Researcher: The target is prefoldin subunit 2 from Babesia, or possibly one domain of it. The site combines helical surface with an exposed strand, and the starting design is an 84-residue minibinder.

Target: MDSIEAKREAYKKLEKERVRLLGQMDDLSQESAEHTLVLNTLSTLPDDRRCYRIIGKVAVERTVAEVRPALAAYAEKVNELQKATEEKLNFINQEVAKLTRAFTTPTENA

Starting binder: MRSRSRSRIVAFELPDADGEPAVFVIEGTLEEAVEEMIKFLEDQGLSDEEIERVFRKAFGDDEEAVRLFRRFLRIFRRFRRRRR

Modeller: All structures and outcomes here are computed, with designs judged at the interface rather than measured. The binder's second strand pairs with the target backbone from Arg50 to Ile54, while its first strand lies against the helix bearing target Glu34 and Val38.

Researcher: The first step combines p.Ile9Val and p.Pro21Ser. Ile9 touches target Glu34, His35, Val38 and Leu71; Pro21 touches target Arg49. Is the variant tighter or looser?

Modeller: Predicted looser, so the start stays. Val9 no longer reaches Leu71. Ser21 hydrogen-bonds to Arg49, but binder Glu13 loses its salt bridge there. Losing proline's rigidity may unsettle this region.

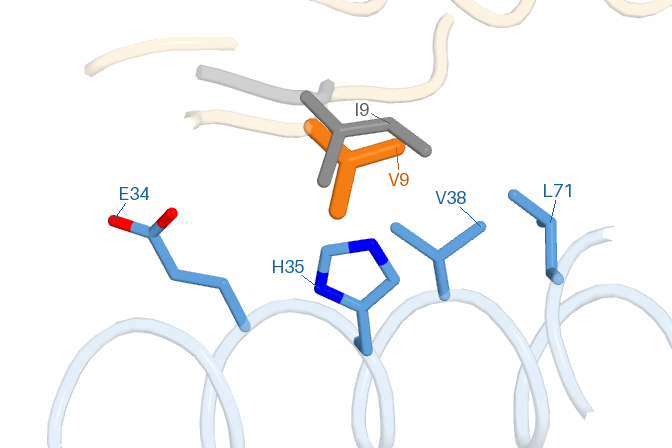
The p.Ile9Val edit beside target Glu34, His35, Val38 and Leu71, with the old side chain gray, the new orange and target residues blue. In every panel, a dashed line is a polar contact in that particular model; a bond that most other predictions lack is treated as absent in the text.

Researcher: What verdict for p.Ile9Val with p.Ala17Arg and p.Glu36Gln? Ile9 sits as before, loop residue Ala17 has no lasting contact, and helical Glu36 touches target Lys57.

Modeller: Favourable; predicted binding rises, and all three carry forward. Val9 gains a backbone hydrogen bond to target Glu34, Gln36 also reaches target Ile54, and Arg17 stays free. Binder Glu27 extends the backbone pairing to target Gly56, which may help. Val9 appears in both outcomes, so it cannot alone explain either.

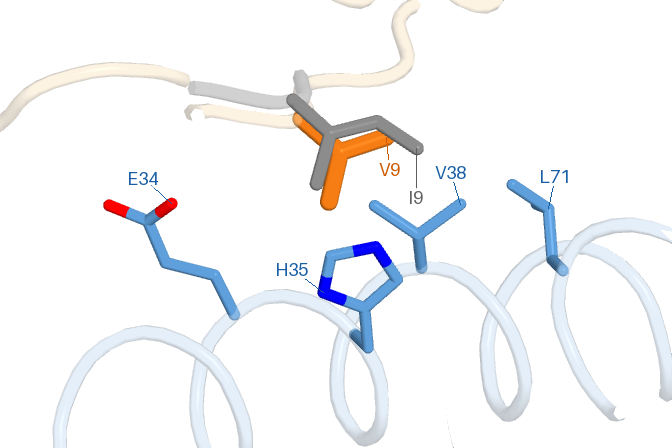
The p.Ile9Val edit near target Glu34, His35, Val38 and Leu71.

Researcher: Do p.Met1Asn, p.Ser7Pro and p.Ala33Val tighten or loosen the complex? Only Ser7 meets the target, grazing Glu31, Glu34 and Tyr74.

Modeller: They tighten the modelled complex, giving the best design so far. Pro7 settles against Glu31, perhaps stiffening the first strand's entry, though the noncontacting edits could contribute.

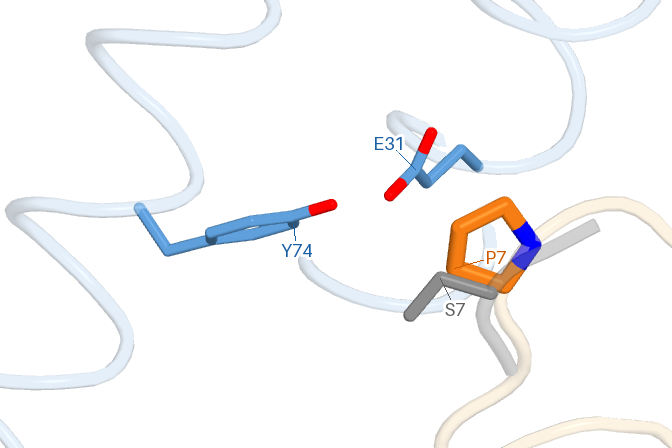
The p.Ser7Pro edit near target Glu31 and Tyr74.

Researcher: Would p.Arg2Ser, p.Ser3Asn and p.Glu27Ser help or hurt? The first two positions lack steady contacts. Glu27 salt-bridges target Arg53, touches Ile55 and pairs with the Ile54 and Gly56 backbone.

Modeller: Hurt, the prediction says; they are dropped. Ser27 keeps only the Ile54 backbone bond, probably because it is too short and uncharged to replace glutamate.

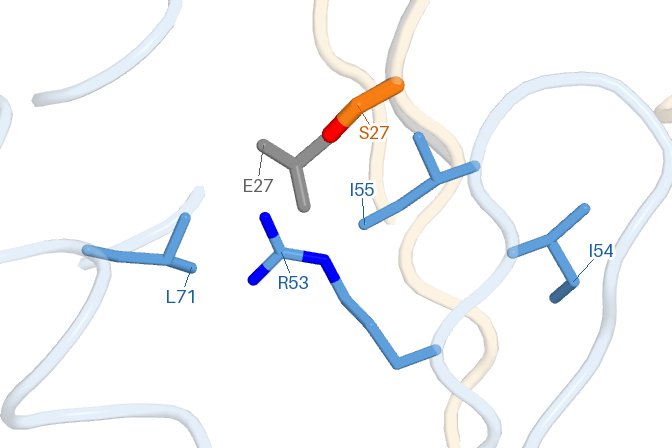
The p.Glu27Ser edit near target Arg53, Ile54, Ile55 and Leu71.

Researcher: Tighter or looser with p.Arg6Gln and p.Ala22Asn? Arg6 salt-bridges target Glu34 and contacts Asp27 and Gln30; Ala22 lies against target Arg50 and Tyr52.

Modeller: Predicted looser, and discarded. Gln6 bonds to Asp27's backbone but loses the bridge. Asn22 hydrogen-bonds to Arg50, while binder Asp18 loses its bridge there. Weaker charge pairing is a plausible cause.

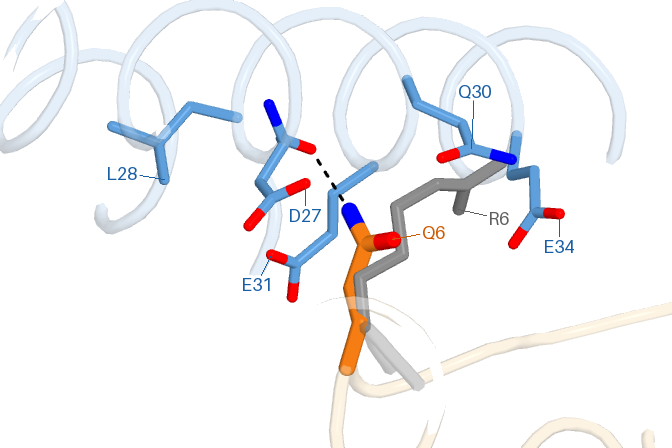
The p.Arg6Gln edit near target Asp27, Gln30 and Glu34.

Researcher: What about p.Arg6His, p.Val10Ile and p.Glu20Val? Arg6 bridges target Glu34, Val10 skims target Val38, and Glu20 touches target Arg50.

Modeller: Unfavourable; computed binding falls, so none stays. His6 only brushes target Glu31, Ile10 still skims Val38, and Val20 loses contact. Bridges to target Arg49 and Arg50 also disappear, again suggesting charge matters.

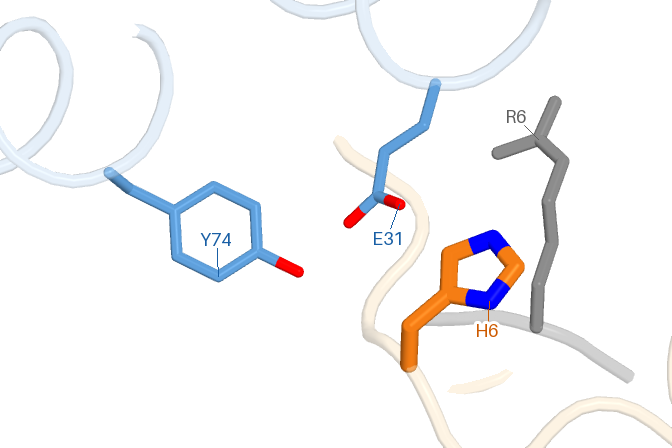
The p.Arg6His edit near target Glu31 and Tyr74, with the old binder overlaid on the new pose.

Researcher: Do p.Ile26Asp and p.Gln36Ser tighten the complex? Both old residues touch target Ile54, and Gln36 also meets Lys57.

Modeller: They loosen it greatly in the model and are dropped. Asp26 still meets Ile54, but Ser36 hardly reaches it. Putting a charge against that hydrophobic side chain while removing cover is probably costly.

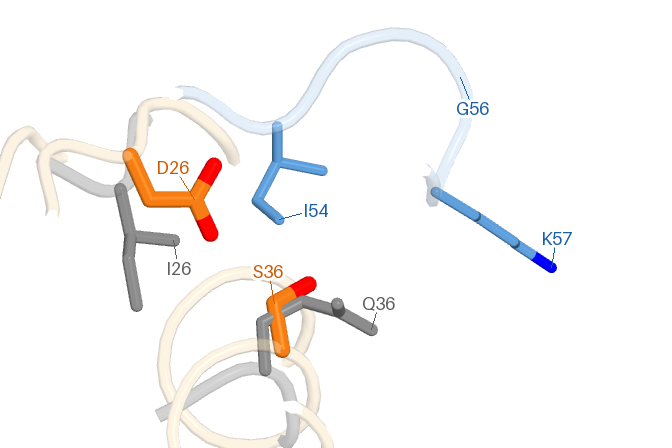
The p.Gln36Ser and p.Ile26Asp edits near target Ile54, Gly56 and Lys57.

Researcher: Would p.Val23Thr and p.Gln36Lys help? Val23 pairs with the target strand and nestles against Leu42, Leu45 and Cys51; Gln36 touches target Ile54 and Lys57.

Modeller: They are predicted to hurt badly, so neither stays. Thr23 keeps the pairing but loses both leucines, suggesting a hydroxyl suits this greasy patch poorly. Lys36 bonds to target Gly56 and leaves Lys57, possibly repelled.

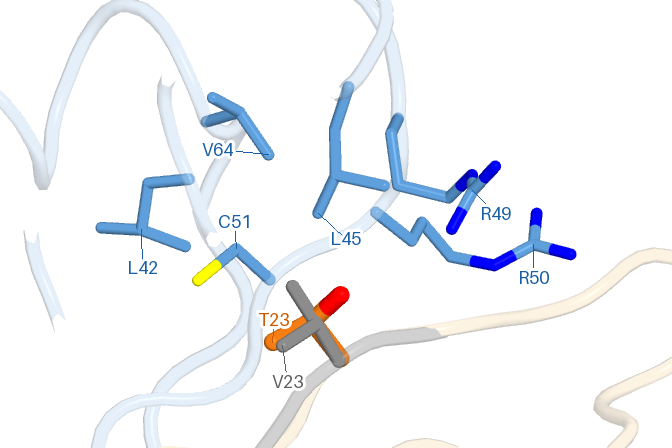
The p.Val23Thr edit near target Leu42, Leu45 and Cys51.

Researcher: Tighter or looser with p.Arg2Ser, p.Glu27Ser and p.Phe72Asn? Only Glu27 holds the target, through Arg53 and the Ile54 to Gly56 stretch.

Modeller: Looser in the prediction, and set aside. Ser27 hydrogen-bonds to Arg53 but loses the bridge and backbone pairing, the likeliest cause, although p.Arg2Ser accompanies it both times.

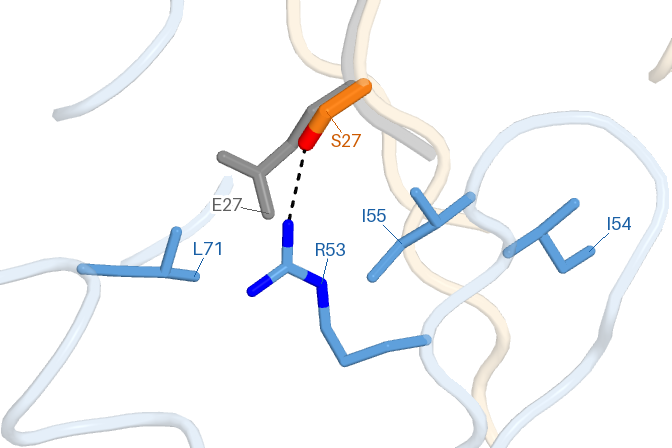
The p.Glu27Ser edit beside target Arg53, Ile54, Ile55 and Leu71.

Researcher: Your verdict on p.Phe24Ser, p.Val25Tyr and p.Ile26Val? Phe24 covers target Tyr52 and Ile54, Val25 pairs with their backbone, and Ile26 touches Ile54.

Modeller: Unfavourable for predicted binding; they are dropped. Tyr25 reaches target Cys51, Arg53, Val67 and Leu71, and Val26 keeps Ile54. However, Ser24 loses Ile54, and binder Glu13 and Asp16 lose their bridges, perhaps outweighing the added packing.

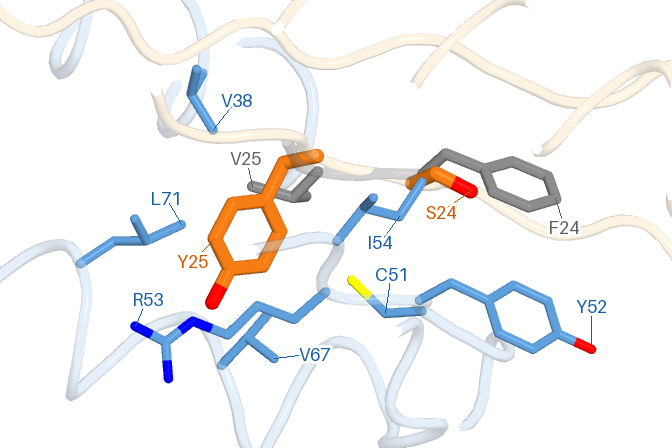
The p.Val25Tyr and p.Phe24Ser edits near target Cys51, Tyr52, Arg53, Ile54, Val67 and Leu71.

Researcher: Do p.Val10Ile, p.Met37Leu and p.Arg78Ala tighten or loosen things? Val10 skims target Val38; the helical pair has no steady contact.

Modeller: Neither; the modelled complex is about unchanged, and the best design so far stands. Contacts stay alike, suggesting Ile10 was not the earlier problem.

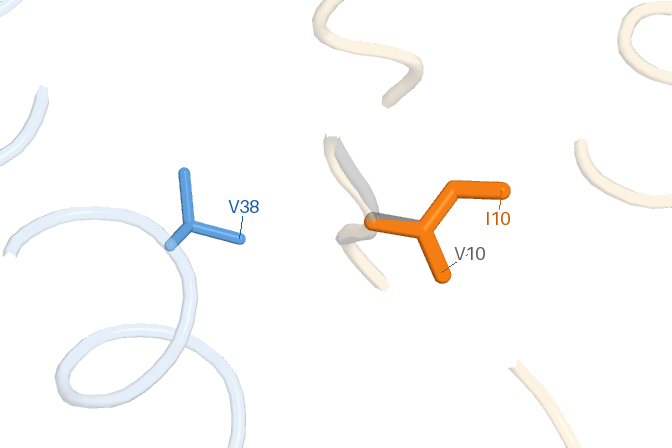
The p.Val10Ile edit near target Val38.

Researcher: Would p.Glu27Phe and p.Gln36Lys help or hurt? Glu27 bridges target Arg53 and pairs with the strand; Gln36 touches target Ile54 and Lys57.

Modeller: Hurt severely, by prediction, so both go. Phe27 leans on Arg53 and target Leu71 without bridge or pairing, and Lys36 only grazes target Gly56. Hydrophobic bulk apparently cannot replace those bonds.

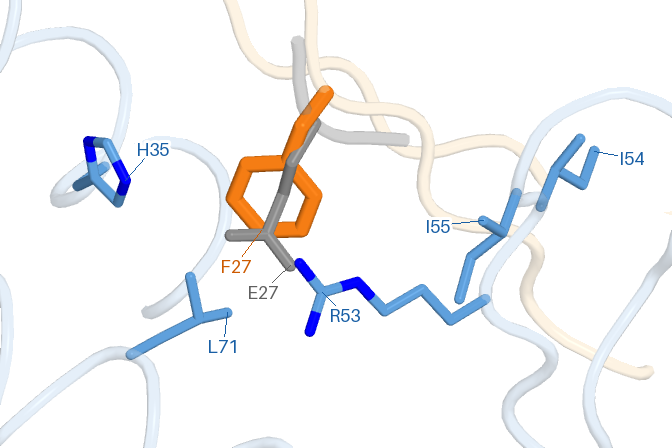
The p.Glu27Phe edit near target Arg53, Ile54, Ile55 and Leu71.

Researcher: Tighter or looser with p.Glu27Leu, p.Glu32Thr and p.Gln36Arg? Glu27 and Gln36 have those same contacts, and Glu32 brushes target Gly56.

Modeller: Predicted much looser, and discarded. Leu27 scarcely meets target Arg53, Thr32 loses contact, and Arg36 bonds to Gly56. Removing acids and adding a base probably suits this positive region poorly.

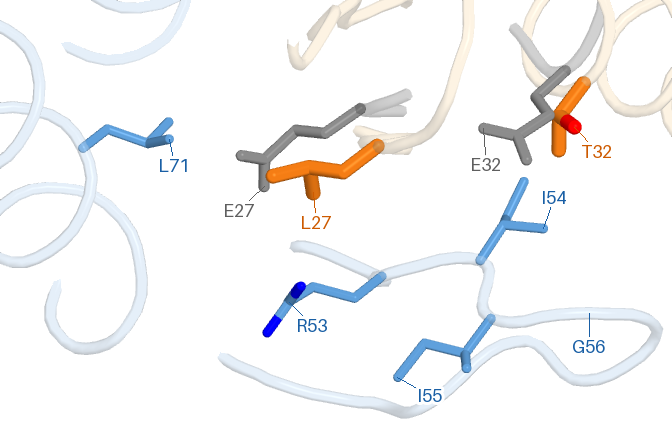
The p.Glu27Leu and p.Glu32Thr edits near target Arg53, Ile54 and Gly56.

Researcher: What verdict for p.Val9Met and p.Val10Tyr? Val9 touches target Glu34, His35 and Val38, while Val10 skims Val38.

Modeller: Unfavourable; expected binding drops, so neither stays. Met9 reaches target Leu71 and Tyr74, while Tyr10 remains peripheral. Binder Asp16 loses target Tyr52 and Asp18 its bridge, so the bulk may shift the hairpin.

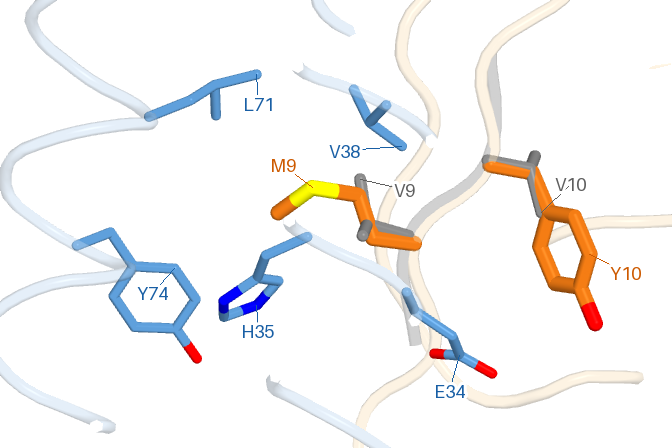
The p.Val9Met and p.Val10Tyr edits near target Glu34, His35, Val38, Leu71 and Tyr74.

Researcher: Do p.Arg8Ala and p.Phe40Val tighten or loosen the complex? Arg8 salt-bridges target Glu34, and helical Phe40 rests on target Ile54.

Modeller: They tighten it in the model, becoming the best design so far. Both smaller residues barely reach those partners, but binder Val25 gains target Cys51 and Leu71, and binder Glu27 gains Leu71. Trimming may let the strand seat better; the lost contacts alone don't explain the gain.

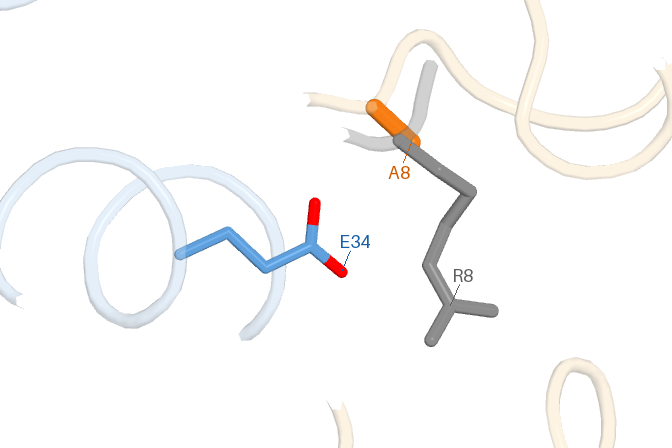
The p.Arg8Ala edit near target Glu34.

Researcher: Would p.Arg6Tyr, p.Val23Asp and p.Ile26Phe help or hurt? Arg6 bridges target Glu34, Val23 fills the target's leucine patch, and Ile26 touches target Ile54.

Modeller: They are predicted to hurt greatly and are dropped. Tyr6 lies along target Asp27, Gln30 and Glu31 without the bridge, and Phe26 keeps Ile54. Asp23 bridges target Arg49 but abandons the patch, again suggesting polarity is costly there.

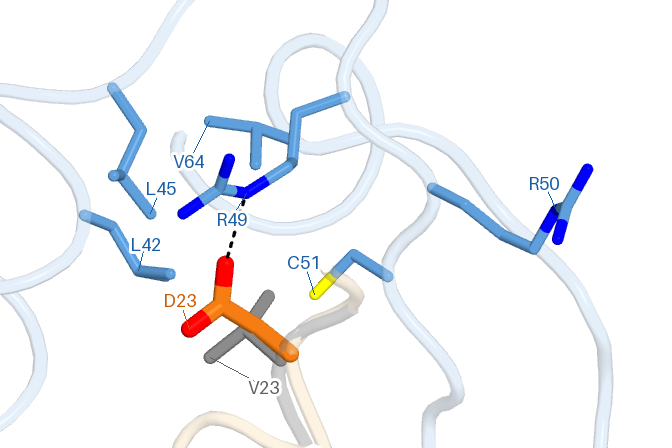
The p.Val23Asp edit near target Leu42, Leu45, Arg49 and Cys51.

Researcher: Which design is best overall?

Modeller: The one carrying p.Met1Asn, p.Ser7Pro, p.Arg8Ala, p.Ile9Val, p.Ala17Arg, p.Ala33Val, p.Glu36Gln and p.Phe40Val. It is predicted to bind far better than the start, with a confidently modelled interface.

Final binder: NRSRSRPAVVAFELPDRDGEPAVFVIEGTLEEVVEQMIKVLEDQGLSDEEIERVFRKAFGDDEEAVRLFRRFLRIFRRFRRRRR

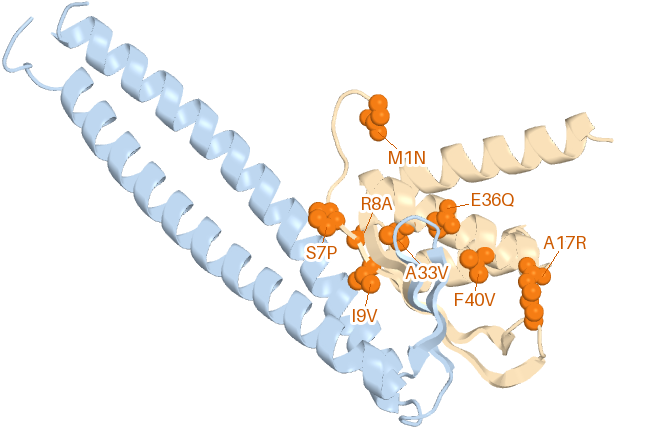
The whole final complex, with the target pale blue, the binder pale orange and changed side chains as orange spheres.

Researcher: What does this target want from a binder?

Modeller: The predictions favor a strand paired along target Arg50 to Ile54, with hydrophobic side chains: binder Val23 against target Leu42 and Leu45, Val25 toward Leu71, Phe24 on Tyr52 and Ile26 on Ile54. Binder Val9 adds packing on target Val38. Around these, they favor complementary charges: binder Glu27 for target Arg53, Glu13 for Arg49, Asp16 and Asp18 for Arg50, and Arg6 for Glu34.

Since edits come grouped, individual effects remain inferences. Still, the predictions favor neutral glutamine at binder position 36 and tolerate small residues at 8 and 40. They argue against polar residues at 23, acid at 26, bases at 36, replacing Arg6 or Glu27, and added bulk that costs the hairpin its salt bridges.